Researcher: The target is a bacterial type IV Mrr restriction endonuclease domain-containing protein, or possibly one domain of it: MLTENDVIDRVCRYLKDTGWHIVSRATTTQTGYDIVATRQGVSAVELRVEAKGGTSSKQTTARFGKPFTSGQVPVHVAQALCTAIAMQAQPTQHGVVRVAMAFPDTKGHRKHVDRIEQGLRRLGVGVFWVDETGEVTVDAPWDV

The starting minibinder is: SDEEIARRVADRFSDKEEFSLAAFIAAVDEEFAGQPPSRKERAQVLAIAFAQLLGSDDLPEESLIELGKYMRKVAGPLSQ

Predicted complex (target, then binder):
Amino acid sequence: MLTENDVIDRVCRYLKDTGWHIVSRATTTQTGYDIVATRQGVSAVELRVEAKGGTSSKQTTARFGKPFTSGQVPVHVAQALCTAIAMQAQPTQHGVVRVAMAFPDTKGHRKHVDRIEQGLRRLGVGVFWVDETGEVTVDAPWDV
Amino acid sequence: SDEEIARRVADRFSDKEEFSLAAFIAAVDEEFAGQPPSRKERAQVLAIAFAQLLGSDDLPEESLIELGKYMRKVAGPLSQ
């Protein structure tokens, strides 16, 4: 079962292993973009990622630590999408901006994200998938 | 529920040959005509309806871009 922090941790690990420099990362107790990374190369790139977990991190609910219901997943996908679009509009000091969402690789998340895949590609929004083993895969309209 | 409201709004536009951002926003606000929503609830319904329209494949690219630009404004209430 992956929390939001688990998703962030695994994406950061993947990014480090594939040549990115992690500029910042947030936890559930911090503000700011969930992940910011940079990579130099032919051109400088700044990657901004909004992550969602598969379980509630709120201690005040009966569902703390439990999987989100099927009704909550589409709301979290929509929230992450709008956040990614907002991140895309913010200025950068490091060349080109890329944006993505990150989710647990679950049947529920796949259902709602795969339905909108072509729209995500048209808007320039990538997706990181994190499975229970910690393996990360990427679906993006830009080069990772 | 916010998802059911959003689905009704998205369905009004997924079978249409014509899309208008103003009509989309009005359709969402019409769902709340009897009880004004909070800024966050309105933003949630708009965001869910937007995501559902992305799944339809029926929107022209220019309409999708226009909607995406509007949704940048909506994200503020959702993230803060």
């Amino acid at each position: 079962m992956l929390t939001e922090n688990d998703v962030i941790d695994r994406v950061c690990r993947y990014l480090k292993d594939t040549g990115w420099h992690i500029v910042s990362r947030a936890t559930t107790t911090q503000t700011g973009y969930d992940i910011v990374a940079t990579r130099q190369g032919v051109s400088a790139v700044e990657l901004r990622v909004e992550a969602k977990g598969g379980t509630s991190s709120k201690q005040t609910t009966a569902r703390f630590g439990k999987p989100f219901t099927s009704g909550q997943v589409p709301v979290h996908v929509a929230q992450a999408l709008c956040t990614a679009i907002a991140m895309q509009a913010q200025p950068t000091q490091h060349g080109v901006v890329r944006v993505a969402m990150a989710f647990p690789d679950t049947k529920g998340h796949r259902k709602h994200v795969d339905r909108i895949e072509q729209g995500l590609r048209r808007l320039g929004v990538g997706v990181f998938w994190v499975d229970e083993t910690g393996e990360v895969t990427v679906d993006a309209p830009w080069d990772v | 529920s916010d998802e059911e409201i959003a689905r009704r709004v998205a369905d009004r536009f997924s079978d249409k040959e014509e899309f208008s951002l103003a009509a989309f926003i009005a359709a969402v606000d019409e769902e709340f005509a009897g009880q004004p929503p909070s800024r966050k609830e309105r933003a949630q319904v708009l965001a869910i309806a937007f995501a559902q329209l992305l799944g339809s494949d029926d929107l022209p690219e220019e309409s999708l871009i226009e909607l995406g630009k509007y949704m940048r404004k909506v994200a503020g209430p959702l993230s803060q």

Where do they meet?

Modeller: On a largely hydrophobic, helical face of the target. In binder helix 3, Q44 hydrogen-bonds to target Q79, while A47, I48, F50 and L54 cover target V75, A78, L81, I85, I116, G119 and L123. Binder helix 4 lies against target C82, I85, A89 and R122. Every structure here, like every gain, loss or tie, is a computed estimate rather than a measurement.

Researcher: With the starting design as the baseline, what do F50->L and G55->A do together?

Modeller: This mutant is far less likely to bind, by the model, and has no reliable placement. In helix 3, F50 rested on target L81 and I85, while G55 grazed target R115 and I116. Losing the aromatic ring may leave a gap, but the two edits can't be separated here.

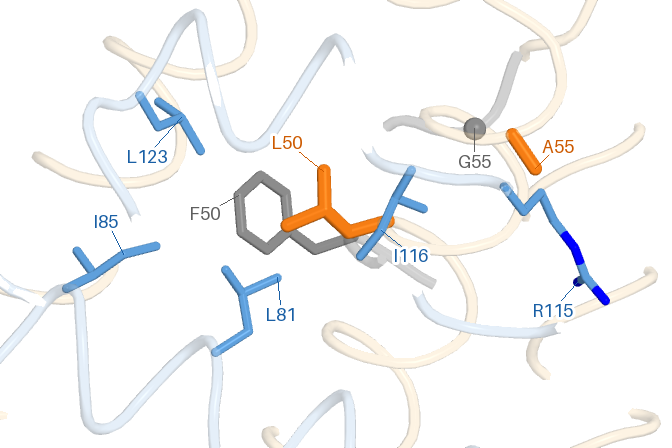
F50->L and G55->A on the earlier pose near target L81, I85, R115 and I116, with old side chains gray, new ones orange and target residues blue. Here and below, any dashes link polar atoms that lie close in one sampled model; some don't hold up in repeat predictions, and the text doesn't count them.

Researcher: What about L54->Y?

Modeller: It is predicted to bind much worse. L54 nestles among target L81, I116, G119 and L123, and with tyrosine no dependable pose emerges. A large ring with a polar tip probably suits that greasy hollow poorly.

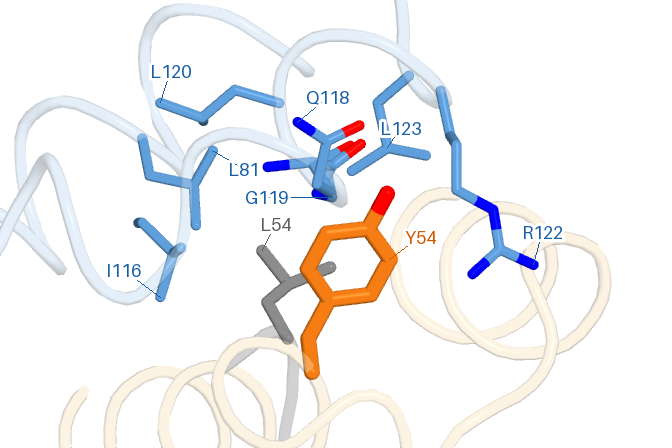
L54->Y on the earlier pose, among target L81, I116, G119 and L123.

Researcher: And G55->I?

Modeller: The modelled interaction gets far weaker, and the docking becomes uncertain. Glycine sits just within reach of target R115 and I116, so there may be too little room for a branched side chain.

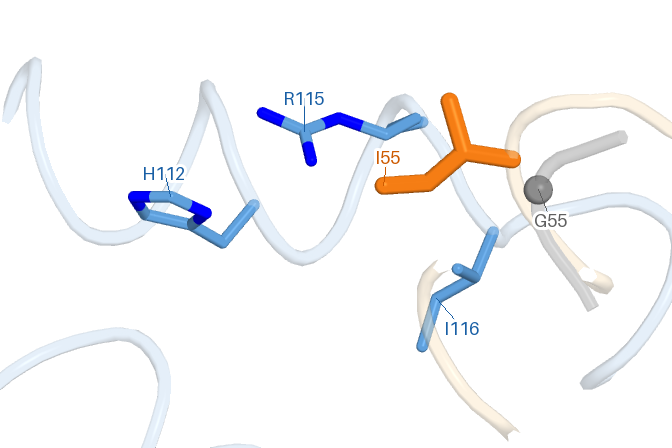
G55->I on the earlier pose, beside target H112, R115 and I116.

Researcher: How do G55->M and E61->R fare?

Modeller: Expect a much weaker binder. The model can't place it with confidence. Methionine may crowd target R115 and I116, while the helix 4 edit turns a negative charge positive close to target R122. Either could contribute.

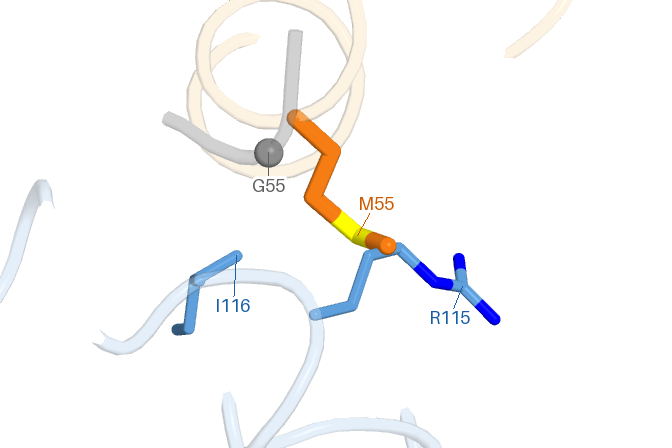
G55->M on the earlier pose, next to target R115 and I116.

Researcher: Then E61->R alone?

Modeller: It is inferior by the score, with an uncertain pose. E61 only brushed target R122, but two neighbouring arginines could repel. The drop is smaller than with G55->M included, suggesting that methionine adds its own cost.

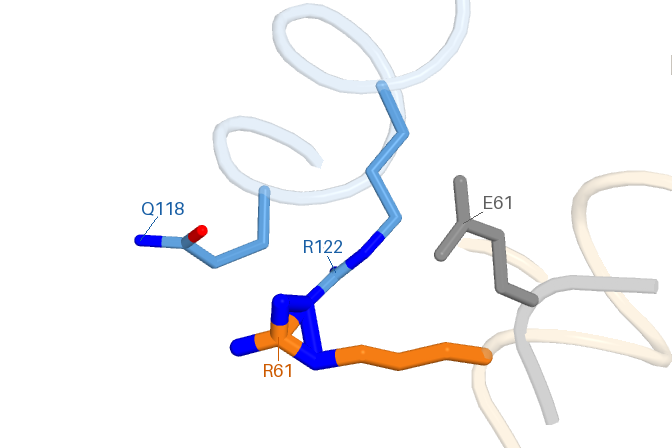
E61->R near target Q118 and R122.

Researcher: What happens with Q44->N and A47->L?

Modeller: Predicted binding falls sharply, leaving no trustworthy complex. In helix 3, Q44 hydrogen-bonded to target Q79 and A47 sat against target A78. Asparagine may be too short for that bond, or leucine too large for that gap.

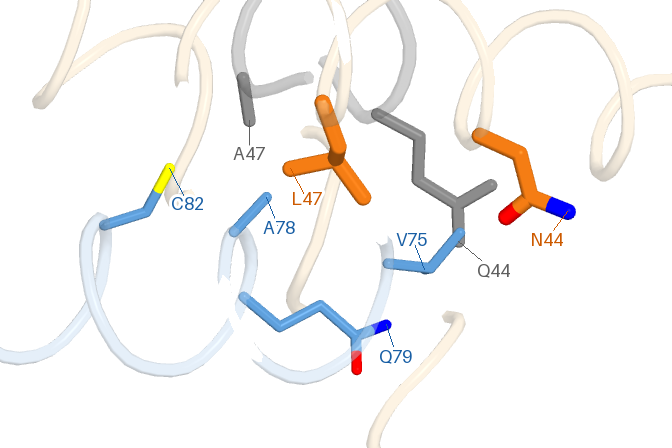
Q44->N and A47->L facing target V75, A78, Q79 and C82.

Researcher: And L59->I, in the loop after helix 3?

Modeller: The mutant is less likely to bind, by the model, and its position is unsettled. L59 had only a glancing contact with target R122, which doesn't explain the loss. Branching nearer the backbone might alter the loop.

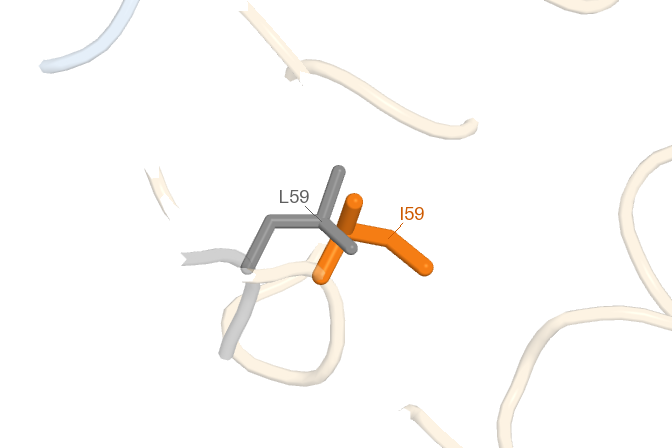
L59->I, with no target residue close enough to be drawn.

Researcher: What about E61->R with M71->F?

Modeller: That pair is far inferior by the score, without a credible pose. M71, in helix 4, lay against target C82. Since E61->R alone costs less, the rigid ring probably adds to the penalty, perhaps by crowding that cysteine.

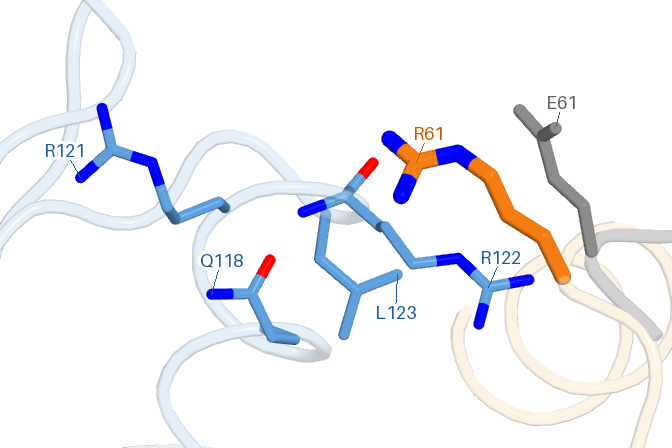
E61->R on the earlier pose, near target Q118, R121, R122 and L123.

Researcher: How about I48->L with G55->A?

Modeller: This mutant is predicted to bind better and becomes the baseline. In helix 3, L48 keeps isoleucine's contacts with target V75 and A78, and A55 now rests against target R115. Elsewhere, binder D57 gains a salt bridge to target R122, and binder R72 reaches target A86. Both new residues generally favor helices, though neither can be credited alone. Alanine evidently can fit at 55, which casts suspicion on F50->L in the earlier pair.

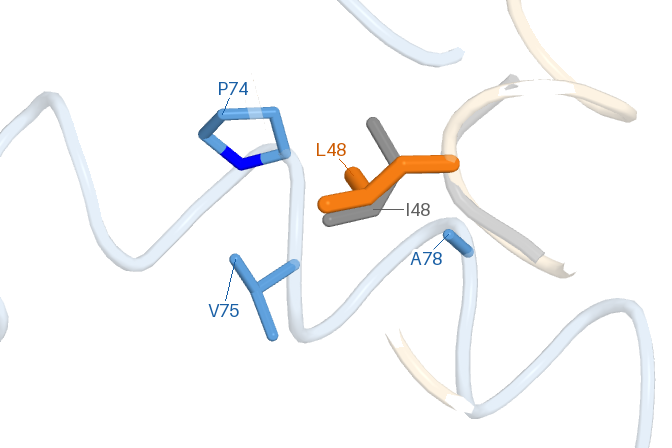
I48->L against target P74, V75 and A78.

Researcher: From there, what do A51->L and A75->Q do?

Modeller: The modelled interaction stays about as strong, so the baseline stands. In helix 3, A51 skimmed target A78 and I116; leucine engages both, plus target P74 and V77. In helix 4, Q75 trades faint contacts around target C82 for one with target Q79. The binder shifts: its R72 gains a hydrogen bond to target T83, but its A47 and L48 leave target A78, and its A55 leaves target R115. Gains and losses seem to cancel.

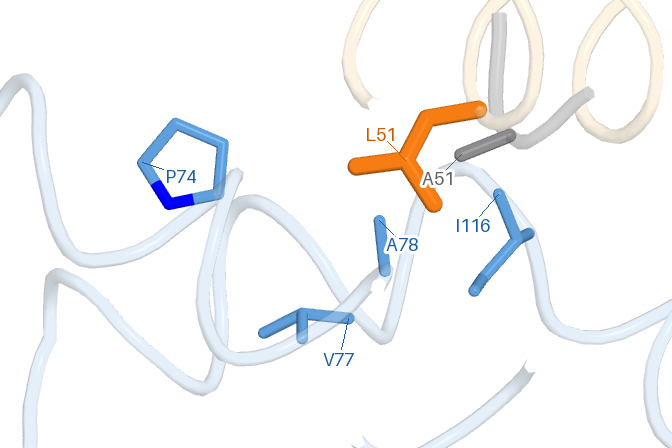
A51->L among target P74, V77, A78 and I116.

Researcher: And F50->Y with L59->A?

Modeller: A far weaker binder is expected, with no firm placement. Tyrosine brings a hydroxyl toward nonpolar target L81 and I85. L59 made a backbone hydrogen bond to target R122; alanine could make it too, but might hold the loop differently. The cause remains ambiguous.

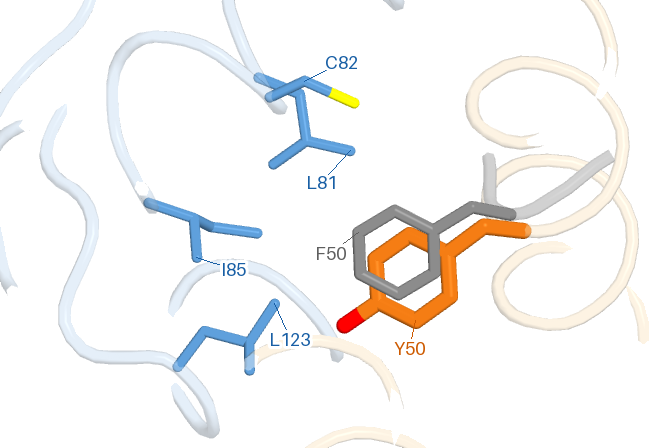
F50->Y on the earlier pose, near target L81, C82, I85 and L123.

Researcher: What about L54->F and L64->M?

Modeller: Binding is predicted to be much worse, and the pose is unreliable. L54 contacted target L81, I116 and L123, while L64 in helix 4 contacted target R122 and L123. Together with the tyrosine result, this suggests rings fit poorly at 54, although methionine may share the blame.

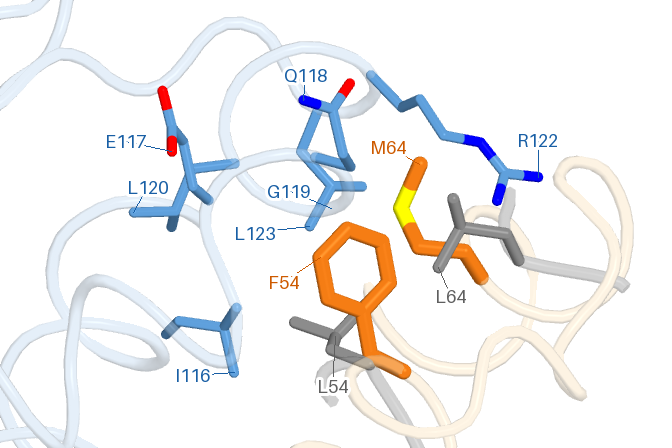
L54->F and L64->M on the earlier pose, by target I116, G119, R122 and L123.

Researcher: And L54->V?

Modeller: It is about level by the score and isn't carried forward. Valine keeps target L81, I116 and L123 and adds target G119. As the pose moves, binder A51 gains target A78 and binder I65 gains target I85, while binder L48, A55 and L78 each lose a contact. The hollow appears to accept a smaller aliphatic group.

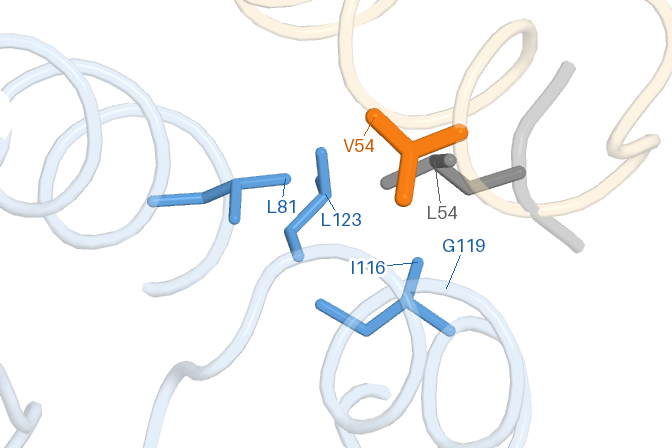
L54->V among target L81, I116, G119 and L123.

Researcher: What does M71->A do?

Modeller: The modelled interaction gets much stronger, making this the baseline. Alanine still touches target C82. Binder A51, E61 and K69 gain contacts with target A78, L123 and A89 respectively, while binder L48 loses target A78 and binder L78 loses target Q79. Removing bulk plausibly lets helix 4 settle closer, which also fits the poor showing of the phenylalanine mutant.

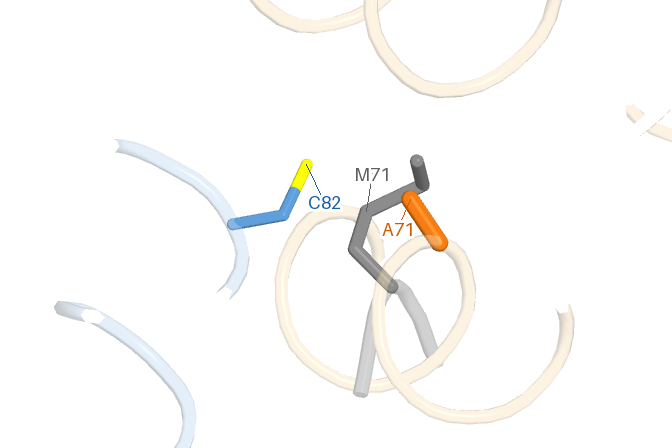
M71->A beside target C82, with the old binder laid onto the new pose.

Researcher: On that baseline, how do F50->L and A51->L fare?

Modeller: They make it less likely to bind, by the model. F50 covered target L81, C82 and I85, whereas leucine keeps only L81. L51 extends from target A78 to V77 and I116, yet binder K69 and A71 lose target A89 and C82. Helix 4 may be seated less well.

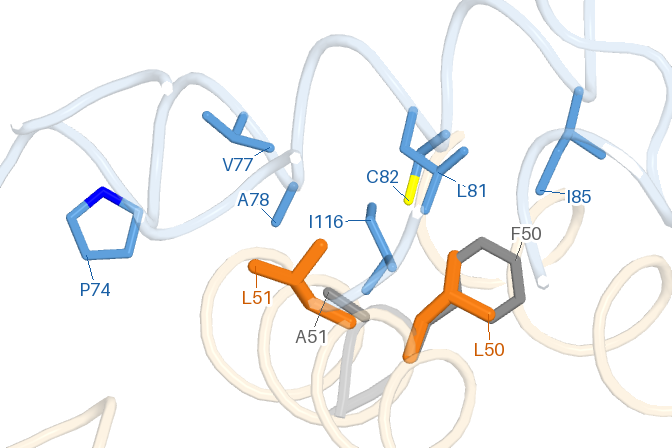
F50->L and A51->L near target V77, A78, L81, C82, I85 and I116.

Researcher: And L54->N with E61->R?

Modeller: The mutant is predicted to bind far worse and finds no convincing pose. Asparagine puts a polar amide where leucine met target L81, I116, G119 and L123, probably an unfavorable burial. E61 was touching target L123, and arginine there was already costly alone.

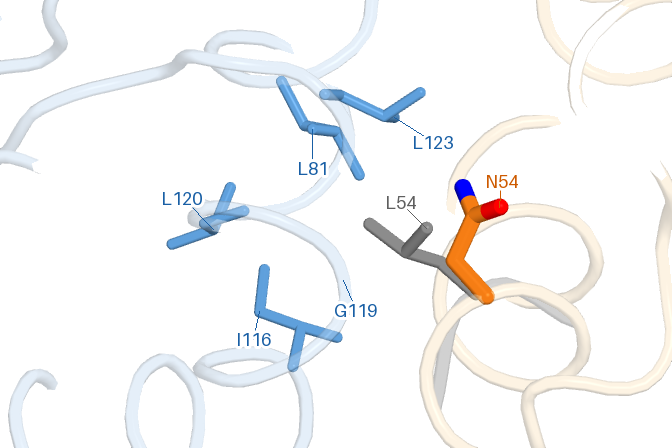
L54->N on the earlier pose, surrounded by target L81, I116, G119, L120 and L123.

Researcher: What about E61->D with K69->E?

Modeller: It is expected to be a weaker binder. D61 keeps target L123 and adds a salt bridge to target R122. Further along helix 4, K69 leaned on target A89, but glutamate only skims target I85, A86 and A89. That looser fit or the charge reversal may be responsible, though neither edit is isolated. A new salt bridge doesn't guarantee a gain.

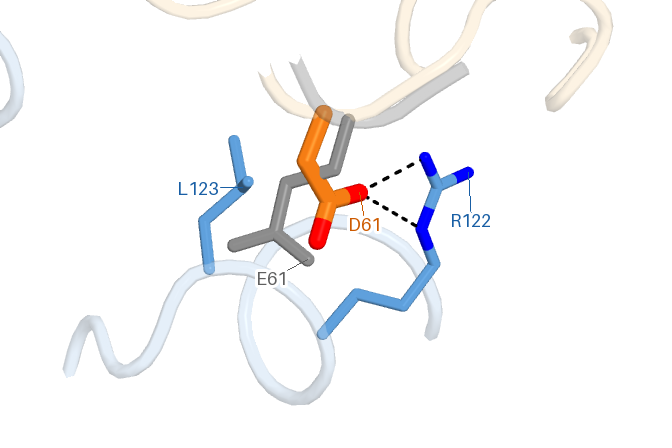
E61->D beside target R122 and L123.

Researcher: And A51->L by itself?

Modeller: It is far inferior by the score. Leucine keeps target A78 and adds target P74 and I116, while binder E61 loses target L123. Those contacts hardly explain so large a drop. Leucine may prop the surfaces apart, depending on its surroundings: the loss is milder alongside F50->L, and there was none alongside A75->Q when the binder still had M71.

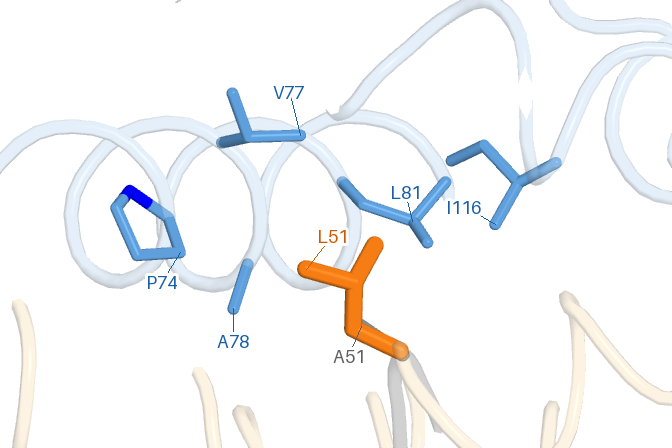
A51->L near target P74, V77, A78, L81 and I116.

Researcher: What do A47->G and I65->V do?

Modeller: The modelled interaction becomes much weaker. A47 sat firmly on target A78, whereas glycine only grazes target A78 and C82. In helix 4, V65 stays as marginal to target I85 and L123 as isoleucine was. Binder A51 and A71 also lose target A78 and C82. Glycine, which removes a methyl and tends to loosen helices, is the likelier cause, but that is an inference.

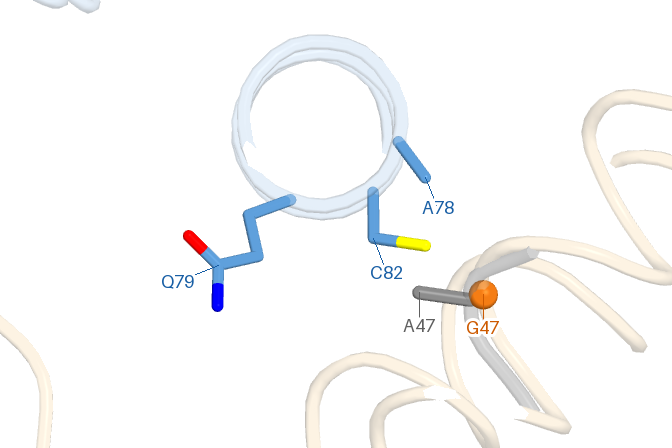
A47->G facing target A78, Q79 and C82.

Researcher: Which design comes out best overall?

Modeller: The one carrying I48->L, G55->A and M71->A, which has a confident modelled interface and is predicted to bind far better than the start: SDEEIARRVADRFSDKEEFSLAAFIAAVDEEFAGQPPSRKERAQVLALAFAQLLASDDLPEESLIELGKYARKVAGPLSQ

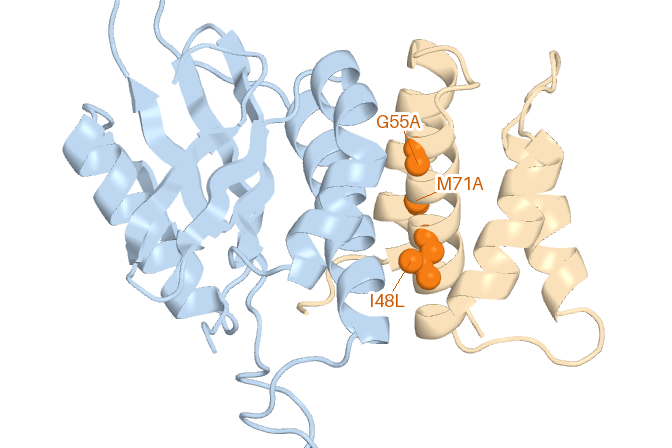
The final complex, with the target pale blue, the binder pale orange and the side chains that differ from the start as orange spheres.

Researcher: So what does this target want from a binder?

Modeller: The predictions favor a close hydrophobic fit with little excess bulk. Binder F50 spans target L81, C82 and I85, and binder 54 suits leucine or valine among target L81, I116, G119 and L123. Alanine is favored at binder 47 and 51, over target A78, and most clearly at 71, over target C82. Binder L48, by target P74 and V75, and A55 are favored as a pair.

Polar contacts line the edge. Binder Q52 hydrogen-bonds to target R115, and binder R72 to target T83. Target R122 takes a salt bridge from binder D57 and a hydrogen bond from the backbone of binder L59.

On the binder, the predictions argue against tyrosine at 54, isoleucine at 55 or 59, arginine at 61 and, once A71 is present, leucine at 51. Evidence from paired edits also cautions against replacing A47 or F50, phenylalanine or asparagine at 54, methionine at 55 and a ring at 71.